The target is a CheY-like protein from Paraphaeosphaeria.

Target sequence: MAQPTIEASTQQQPRPNLRPKVGSTGIFVLIVEDNHINRIVCLKVLERQGHTVATVGNGQEALDFLCKTSGNRQPNLVFMDTSMPVMDGYEATRRIRRDAGMFDERMRTVPIIGLTANALRGVREQILEAGMDDYIAAPIRPRDLQVAVMRWISPKGP

Starting minibinder sequence: MTDVEDFQKYYEIVKPYVLKALRAGNRARAEEIAGMIIYFAEKNVADPDERRRAIEQAARILDQ

All structures and binding outcomes described here are computed predictions, not measurements.

## Mutant 1: R29→I

R29, on the binder's second helix, only grazes target I37, and the mutation trades its charge for a branched hydrocarbon. The predicted change in binding is a large decrease. The mutant cannot be placed reliably on the target, and the starting design remains the parent. So marginal a contact does not explain so large a loss.

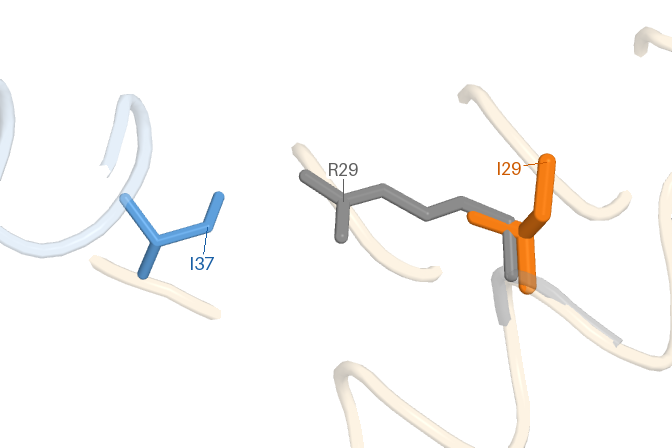
R29→I is overlaid on the parent's pose near target I37, with the old side chain gray, the new one orange and target residues blue. In every panel, a dashed line is a polar contact in that particular model; the text follows the consensus of the predictions, so the two can differ.

## Mutant 2: E31→Y

Binder E31, also on helix 2, has no lasting contact with the target. Under E31→Y, the interface is predicted to become far weaker. No dependable binding geometry emerges. The contacts offer no reason, although the glutamate may help to stabilize the binder itself.

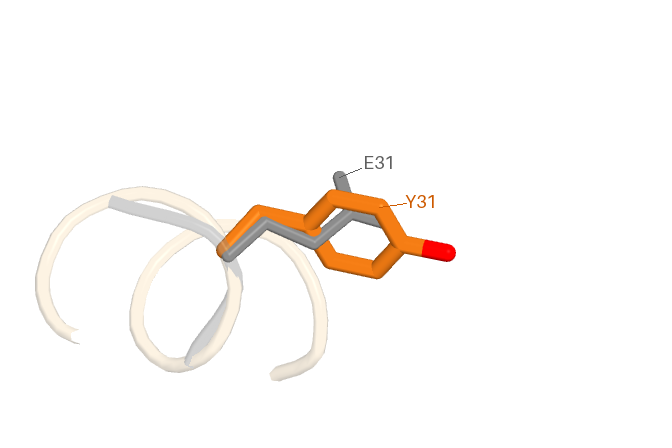
E31→Y is overlaid on the parent's pose, with no target residue near enough to draw.

## Mutant 3: Y17→Q, K43→L, N44→E

Y17, on binder helix 1, lies against target H36, I37 and I40, while K43 and N44 on helix 2 meet target loop residues P139 and R141, respectively. The triple mutant is expected to bind far less avidly than the parent. Its position on the target is uncertain, and the loss cannot be assigned to any one mutation.

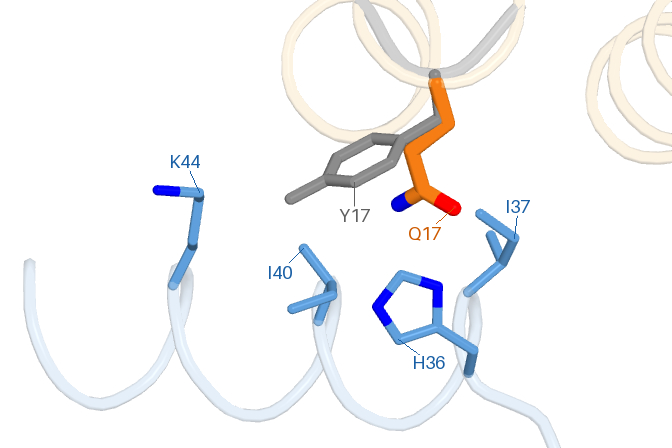
Y17→Q is superimposed on the parent's pose beside target H36, I37, I40 and K44.

## Mutant 4: Y17→E

Here Y17 changes alone, giving up the ring that covers target H36, I37 and I40. The computed effect on binding is an increase, and this mutant becomes the parent. E17 still rests on target I37 and I40 and now forms a hydrogen bond to H36. Its methylene groups probably preserve some nonpolar contact while the carboxylate gives the histidine a polar partner.

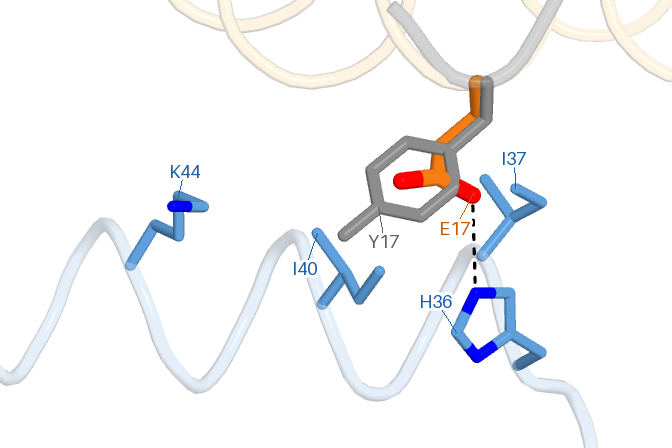
Y17→E is shown with target H36, I37, I40 and K44.

## Mutant 5: D3→W, Y10→I, I33→L

In the new parent, D3 brushes target R143, Y10 sits on target V41, and I33 meets target I37. With these mutations, the modelled interface becomes much weaker. No trustworthy complex is obtained. All the replacements are hydrophobic, which suggests that nonpolar character alone is not enough, though their separate effects are unknown.

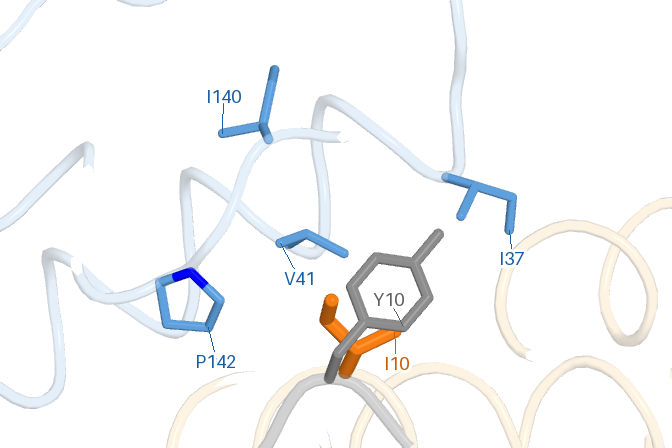
Y10→I is overlaid on the parent's pose among target I37, V41, I140 and P142.

## Mutant 6: A28→E, M36→E, N44→R

On binder helix 2, A28 has no regular partner, M36 leans on target I37, and N44 touches target R141. The mutant is predicted to bind much less tightly than the parent. It finds no well-defined placement. A carboxylate beside the target's isoleucine and an arginine facing its arginine are both plausible liabilities.

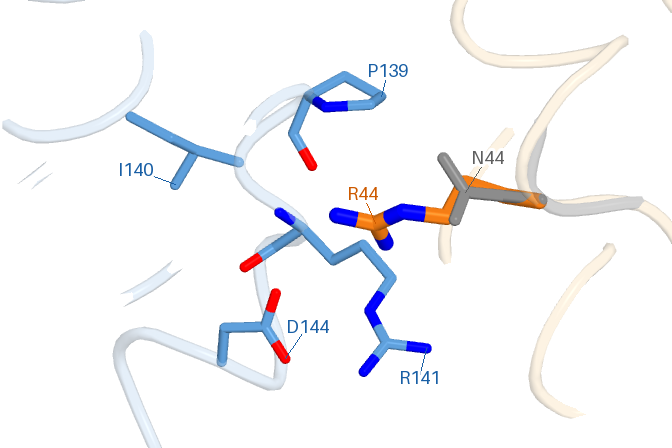
N44→R is laid onto the parent's pose near target P139, I140, R141 and D144.

## Mutant 7: D3→F, K43→W

Aromatic rings replace binder D3, which scarcely reaches target R143, and K43, which lies against target P139. The prediction is a large decrease in binding. The mutant's orientation on the target is unresolved. Tryptophan may be too bulky here, or the start of helix 1 may miss its aspartate, since negative charge often stabilizes a helix's first turn.

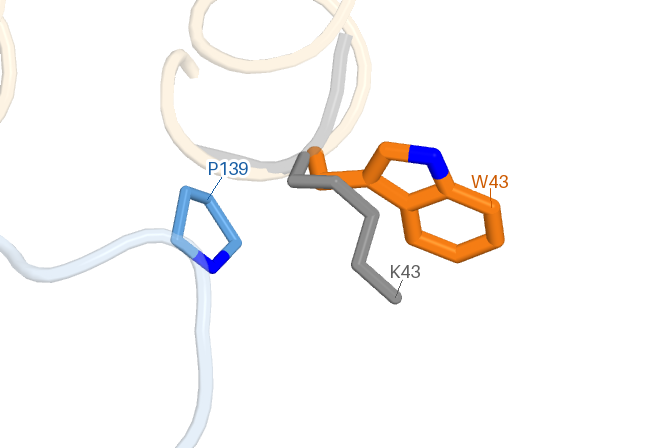
K43→W is overlaid on the parent's pose beside target P139.

## Mutant 8: I13→L

Binder I13 nestles against I40, V41 and K44 on a target helix, and the mutation only moves its branch point. Under I13→L, the interface is expected to become far weaker. L13 retains target V41 and K44 but loses I40. Since the two side chains are isomers, this site appears to recognize shape as well as hydrophobicity.

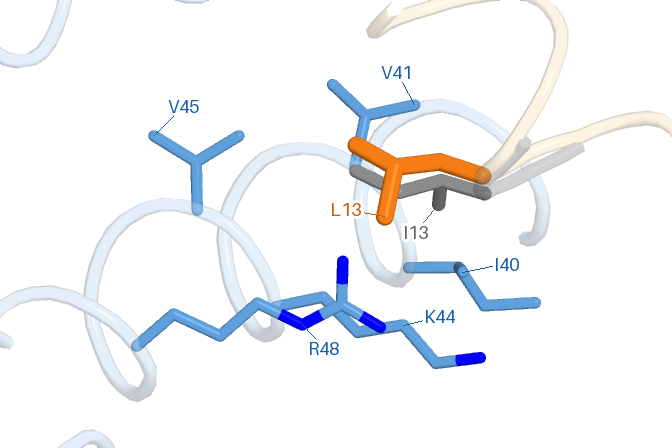
I13→L is shown against target I40, V41, K44, V45 and R48.

## Mutant 9: K9→I, E17→Y, K43→L

Binder K9 and K43 rest on target P142 and P139, respectively, while E17 hydrogen-bonds to target H36 and touches I37 and I40. This mutant is predicted to bind more avidly than the parent, and all three mutations are carried forward.

I9 and L43 meet the same prolines, and Y17 resumes its original packing in place of the hydrogen bond. Tyrosine earlier fared worse than glutamate at position 17, so the gain probably comes from one or both lysine replacements. A hydrocarbon side chain can cover a proline ring without the cost of drawing a charge away from water.

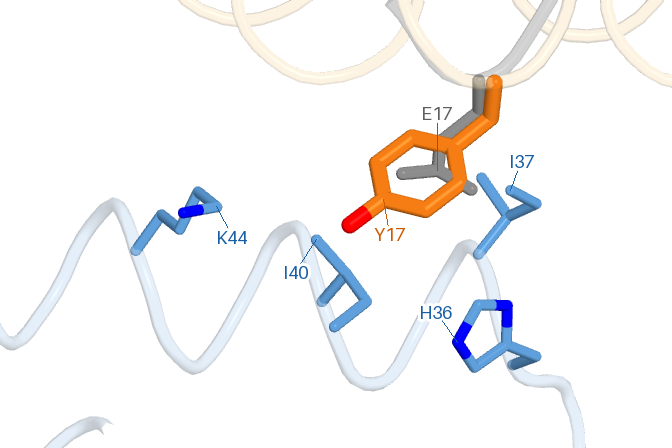
E17→Y is shown with target H36, I37, I40 and K44.

## Mutant 10: L43→K, N44→V

Binder L43, on target P139, reverts to lysine, and N44, on target R141, becomes valine. The predicted change in binding is an increase, making this mutant the parent.

K43 and V44 keep those partners, although target R143 loses a salt bridge with binder D6 and a hydrogen bond to the backbone of binder M1. Valine may suit the aliphatic stem of target R141 better than asparagine does, but its effect cannot be separated from the lysine's return.

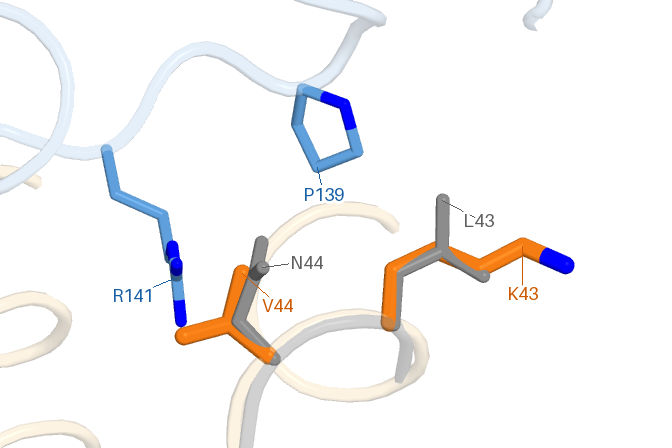
N44→V and L43→K appear near target P139 and R141, with the old binder laid onto the new pose.

## Mutant 11: Y10→W, I13→W

Both binder residues bear on target V41, and I13 also reaches target I40 and K44. With tryptophan at each position, the computed interface becomes far weaker.

W10 touches target I37, V41 and P142 and hydrogen-bonds to the backbone of I140. W13 meets target K44, V45 and R48, leaving I40 and V41, while binder D6 loses its hydrogen bond to the backbone of target R143. The large rings seem to gain their contacts at the expense of a better fit.

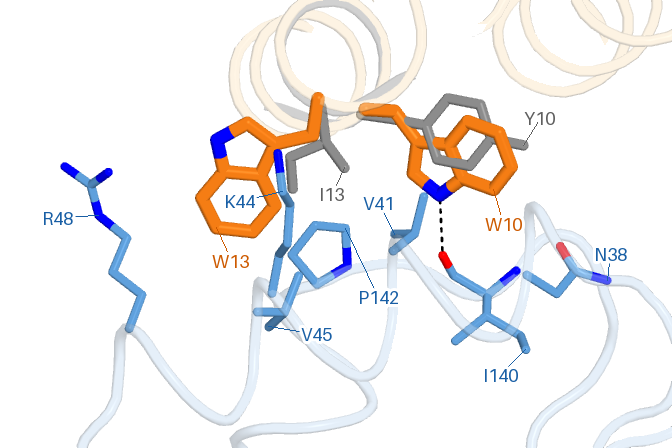
I13→W and Y10→W appear with target N38, V41, K44, V45, R48, I140 and P142, with the old binder laid onto the new pose.

## Mutant 12: T2→H

T2, at the binder's amino end, makes only glancing contact with target R143. The T2→H mutant is expected to bind about as well as the parent, and it is not kept. H2 lies against target R143 and hydrogen-bonds to it. Such a peripheral bond may be worth little more than the bonds to water that it replaces.

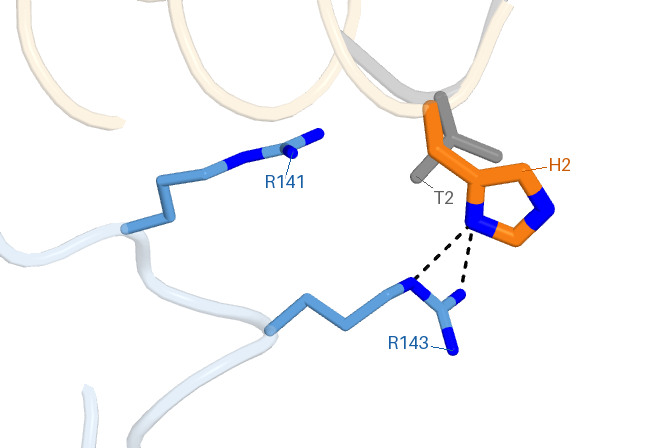
T2→H appears near target R141 and R143, with the old binder laid onto the new pose.

## Mutant 13: E5→F, E12→R, F40→S

Binder E5 has no persistent partner, E12 skims target R48, and F40 covers target P139 and R141. The modelled result is a large decrease in binding. No convincing bound arrangement is found. Serine probably leaves a gap against the loop, and R12 may repel target R48, but neither change is tested alone.

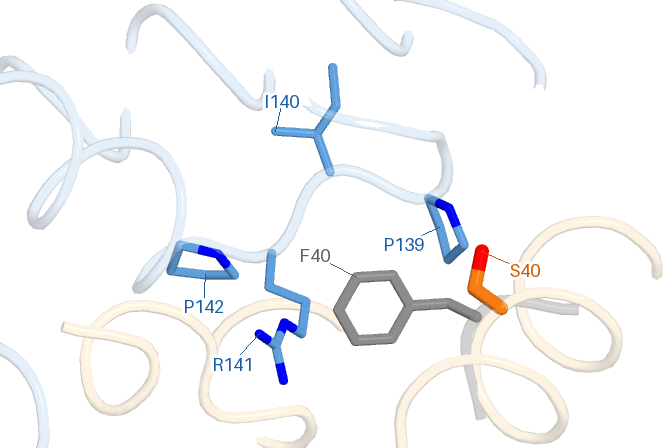
F40→S is superimposed on the parent's pose beside target P139, I140, R141 and P142.

## Mutant 14: E5→Y, D6→F, F40→M

Binder D6 lies against target R141 and P142 and hydrogen-bonds to the backbone of R143. F40 spans target P139 and R141, whereas E5 has no settled contact. Under these mutations, the interface is predicted to weaken greatly.

Y5 remains unengaged, and F6 keeps the packing but cannot make the hydrogen bond. M40 holds only target P139, and binder I9 parts from target P142. A looser grip on the loop is the likely cause.

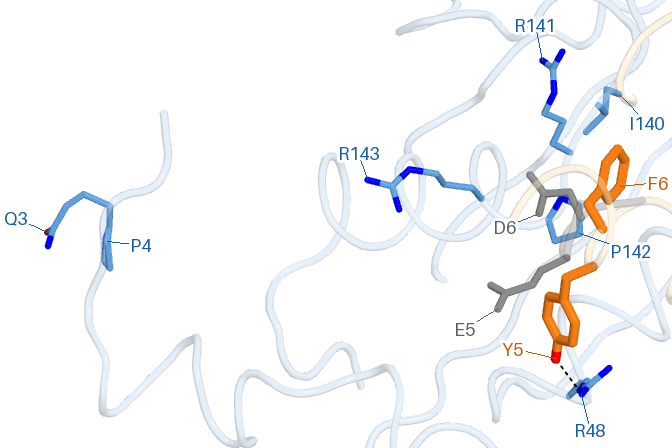
D6→F and E5→Y are shown with target residues including R141, P142 and R143.

## Mutant 15: E5→N, D6→H, Y39→L

The unengaged E5 changes along with D6, which bonds to the backbone of target R143, and Y39, which rests on target P139. The mutant is computed to bind far less avidly than the parent.

N5 finds no stable partner, H6 touches target R141, P142 and R143 without the hydrogen bond, and L39 fails to hold target P139. Losing either that bond or the aromatic ring against the proline could account for the result.

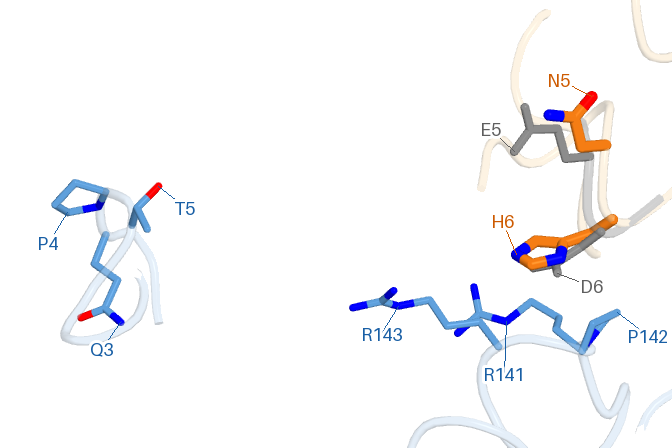
D6→H and E5→N are shown with target Q3, P4, T5, R141, P142 and R143.

## Mutant 16: D6→M, I13→T, V44→A

In the parent, D6 hydrogen-bonds to the target loop, I13 fits against target I40, V41 and K44, and V44 meets target R141. The expected change in binding is a steep decrease. The complex is too uncertain for its contacts to be read. Removing the carboxylate while shrinking two nonpolar side chains may undermine contact with both the loop and the helix.

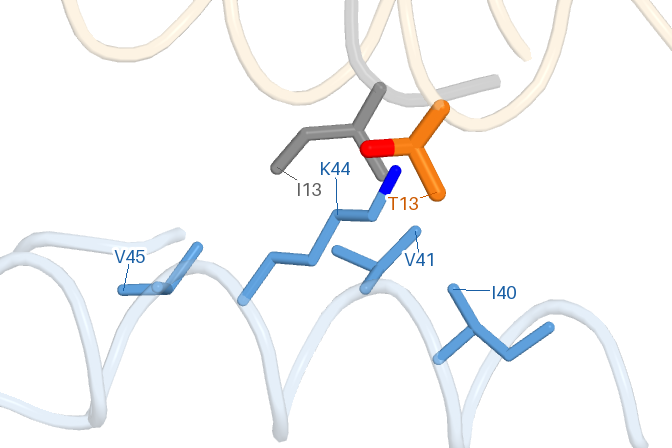
I13→T is shown with target I40, V41, K44 and V45.

## Mutant 17: E5→S, V14→A, F40→M

Binder V14 sits against target I37 and F40 against target P139 and R141, while E5 makes no sustained contact. Here the interface is predicted to become weaker, though not drastically.

S5 stays free, A14 hardly reaches target I37, and M40 again keeps only target P139. A new contact between binder M1 and target R143 apparently does not make up for the thinner packing.

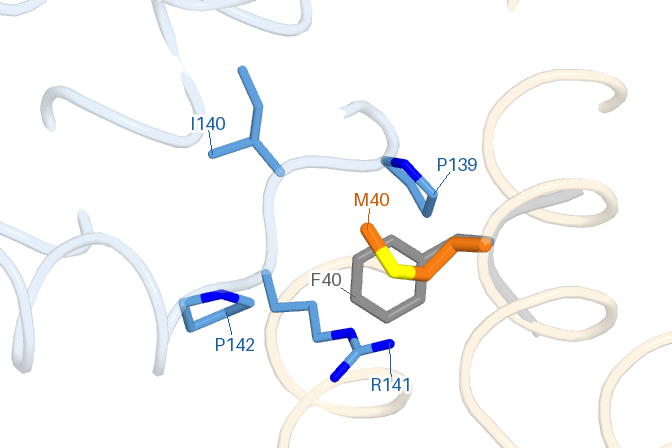
F40→M is shown beside target P139, I140, R141 and P142.

## Mutant 18: D6→L, V44→R

Binder D6 and V44 both touch target R141, and D6 also engages target P142 and the backbone of R143. The double mutant is expected to bind much less avidly than the parent. It has no reliable docked position. Removing a negative charge and adding a positive one beside the loop's arginines is probably unfavorable, and the leucine side chain cannot accept a hydrogen bond.

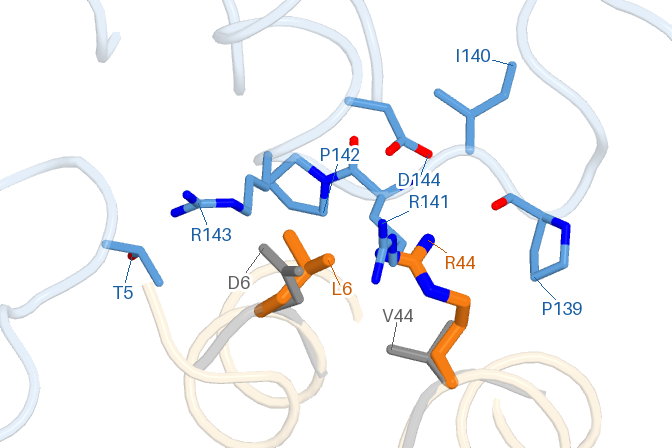
D6→L and V44→R are overlaid on the parent's pose near target T5 and P139 through D144.

## Mutant 19: D6→Y, I9→F

Binder D6 and I9 share target P142, with D6 also touching target R141 and bonding to the backbone of R143. The computed change in binding is a large decrease, so the parent stands.

Y6 keeps the packing but hydrogen-bonds to the backbone of target I140 instead, and F9 moves to target K44 and V45. Binder M1 now meets target R48, V44 reaches target P139, and the K43 backbone bonds to target R141, which binder F40 no longer touches. These scattered changes suggest that the rings push the binder into a less favorable position.

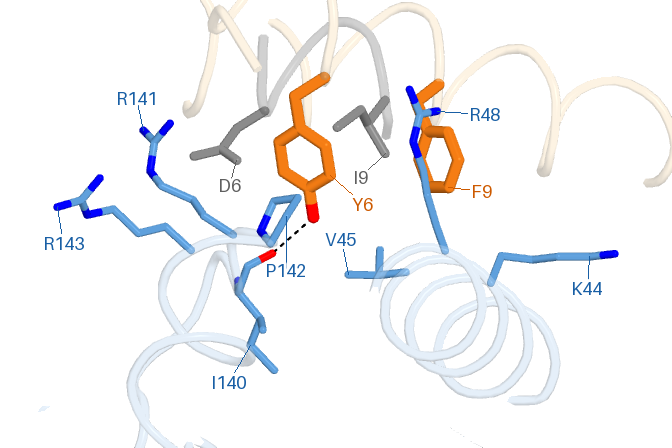
D6→Y and I9→F are shown with target K44, V45, R48 and I140 through R143.

## What the target asks of a binder

The best design is mutant 10, which is predicted to bind far better than the starting design. Positions 17 and 43 have returned to their original residues, so its only net mutations are K9→I and N44→V.

Final sequence: MTDVEDFQIYYEIVKPYVLKALRAGNRARAEEIAGMIIYFAEKVVADPDERRRAIEQAARILDQ

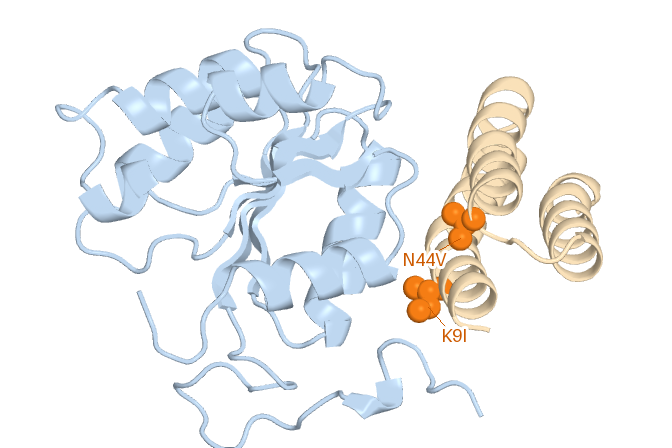
The final complex is shown with the target pale blue, the binder pale orange, and the side chains introduced by K9→I and N44→V as orange spheres.

The predictions favor a binder that covers two parts of the target. On the helix bearing target H36, I37, I40, V41 and K44, they favor closely fitted nonpolar and aromatic side chains: binder Y10 on V41, a β-branched I13 reaching I40, and V14, I33 and M36 around I37. Binder position 17 accepts tyrosine or glutamate. Glutamate does better in the one direct comparison, but it is untested alongside I9 and V44.

On the target loop from P139 to R143, the predictions favor compact hydrophobic residues at binder positions 9 and 44, aromatic rings at 39 and 40, and an aspartate at 6 that bonds to the target backbone. Lysine and leucine at binder position 43 each appear in an improved design. Every mutant that replaces D6, Y39 or F40 fares worse, although each carries other mutations too.

The predictions disfavor reshaping binder I13, crowding the contact face of helix 1 with larger rings, and combinations that trim nonpolar packing or set an arginine against target R141. Binder residues with little or no target contact, such as R29 and E31, are not necessarily free to change. Added contacts alone do not ensure stronger predicted binding, especially when they disturb the existing fit.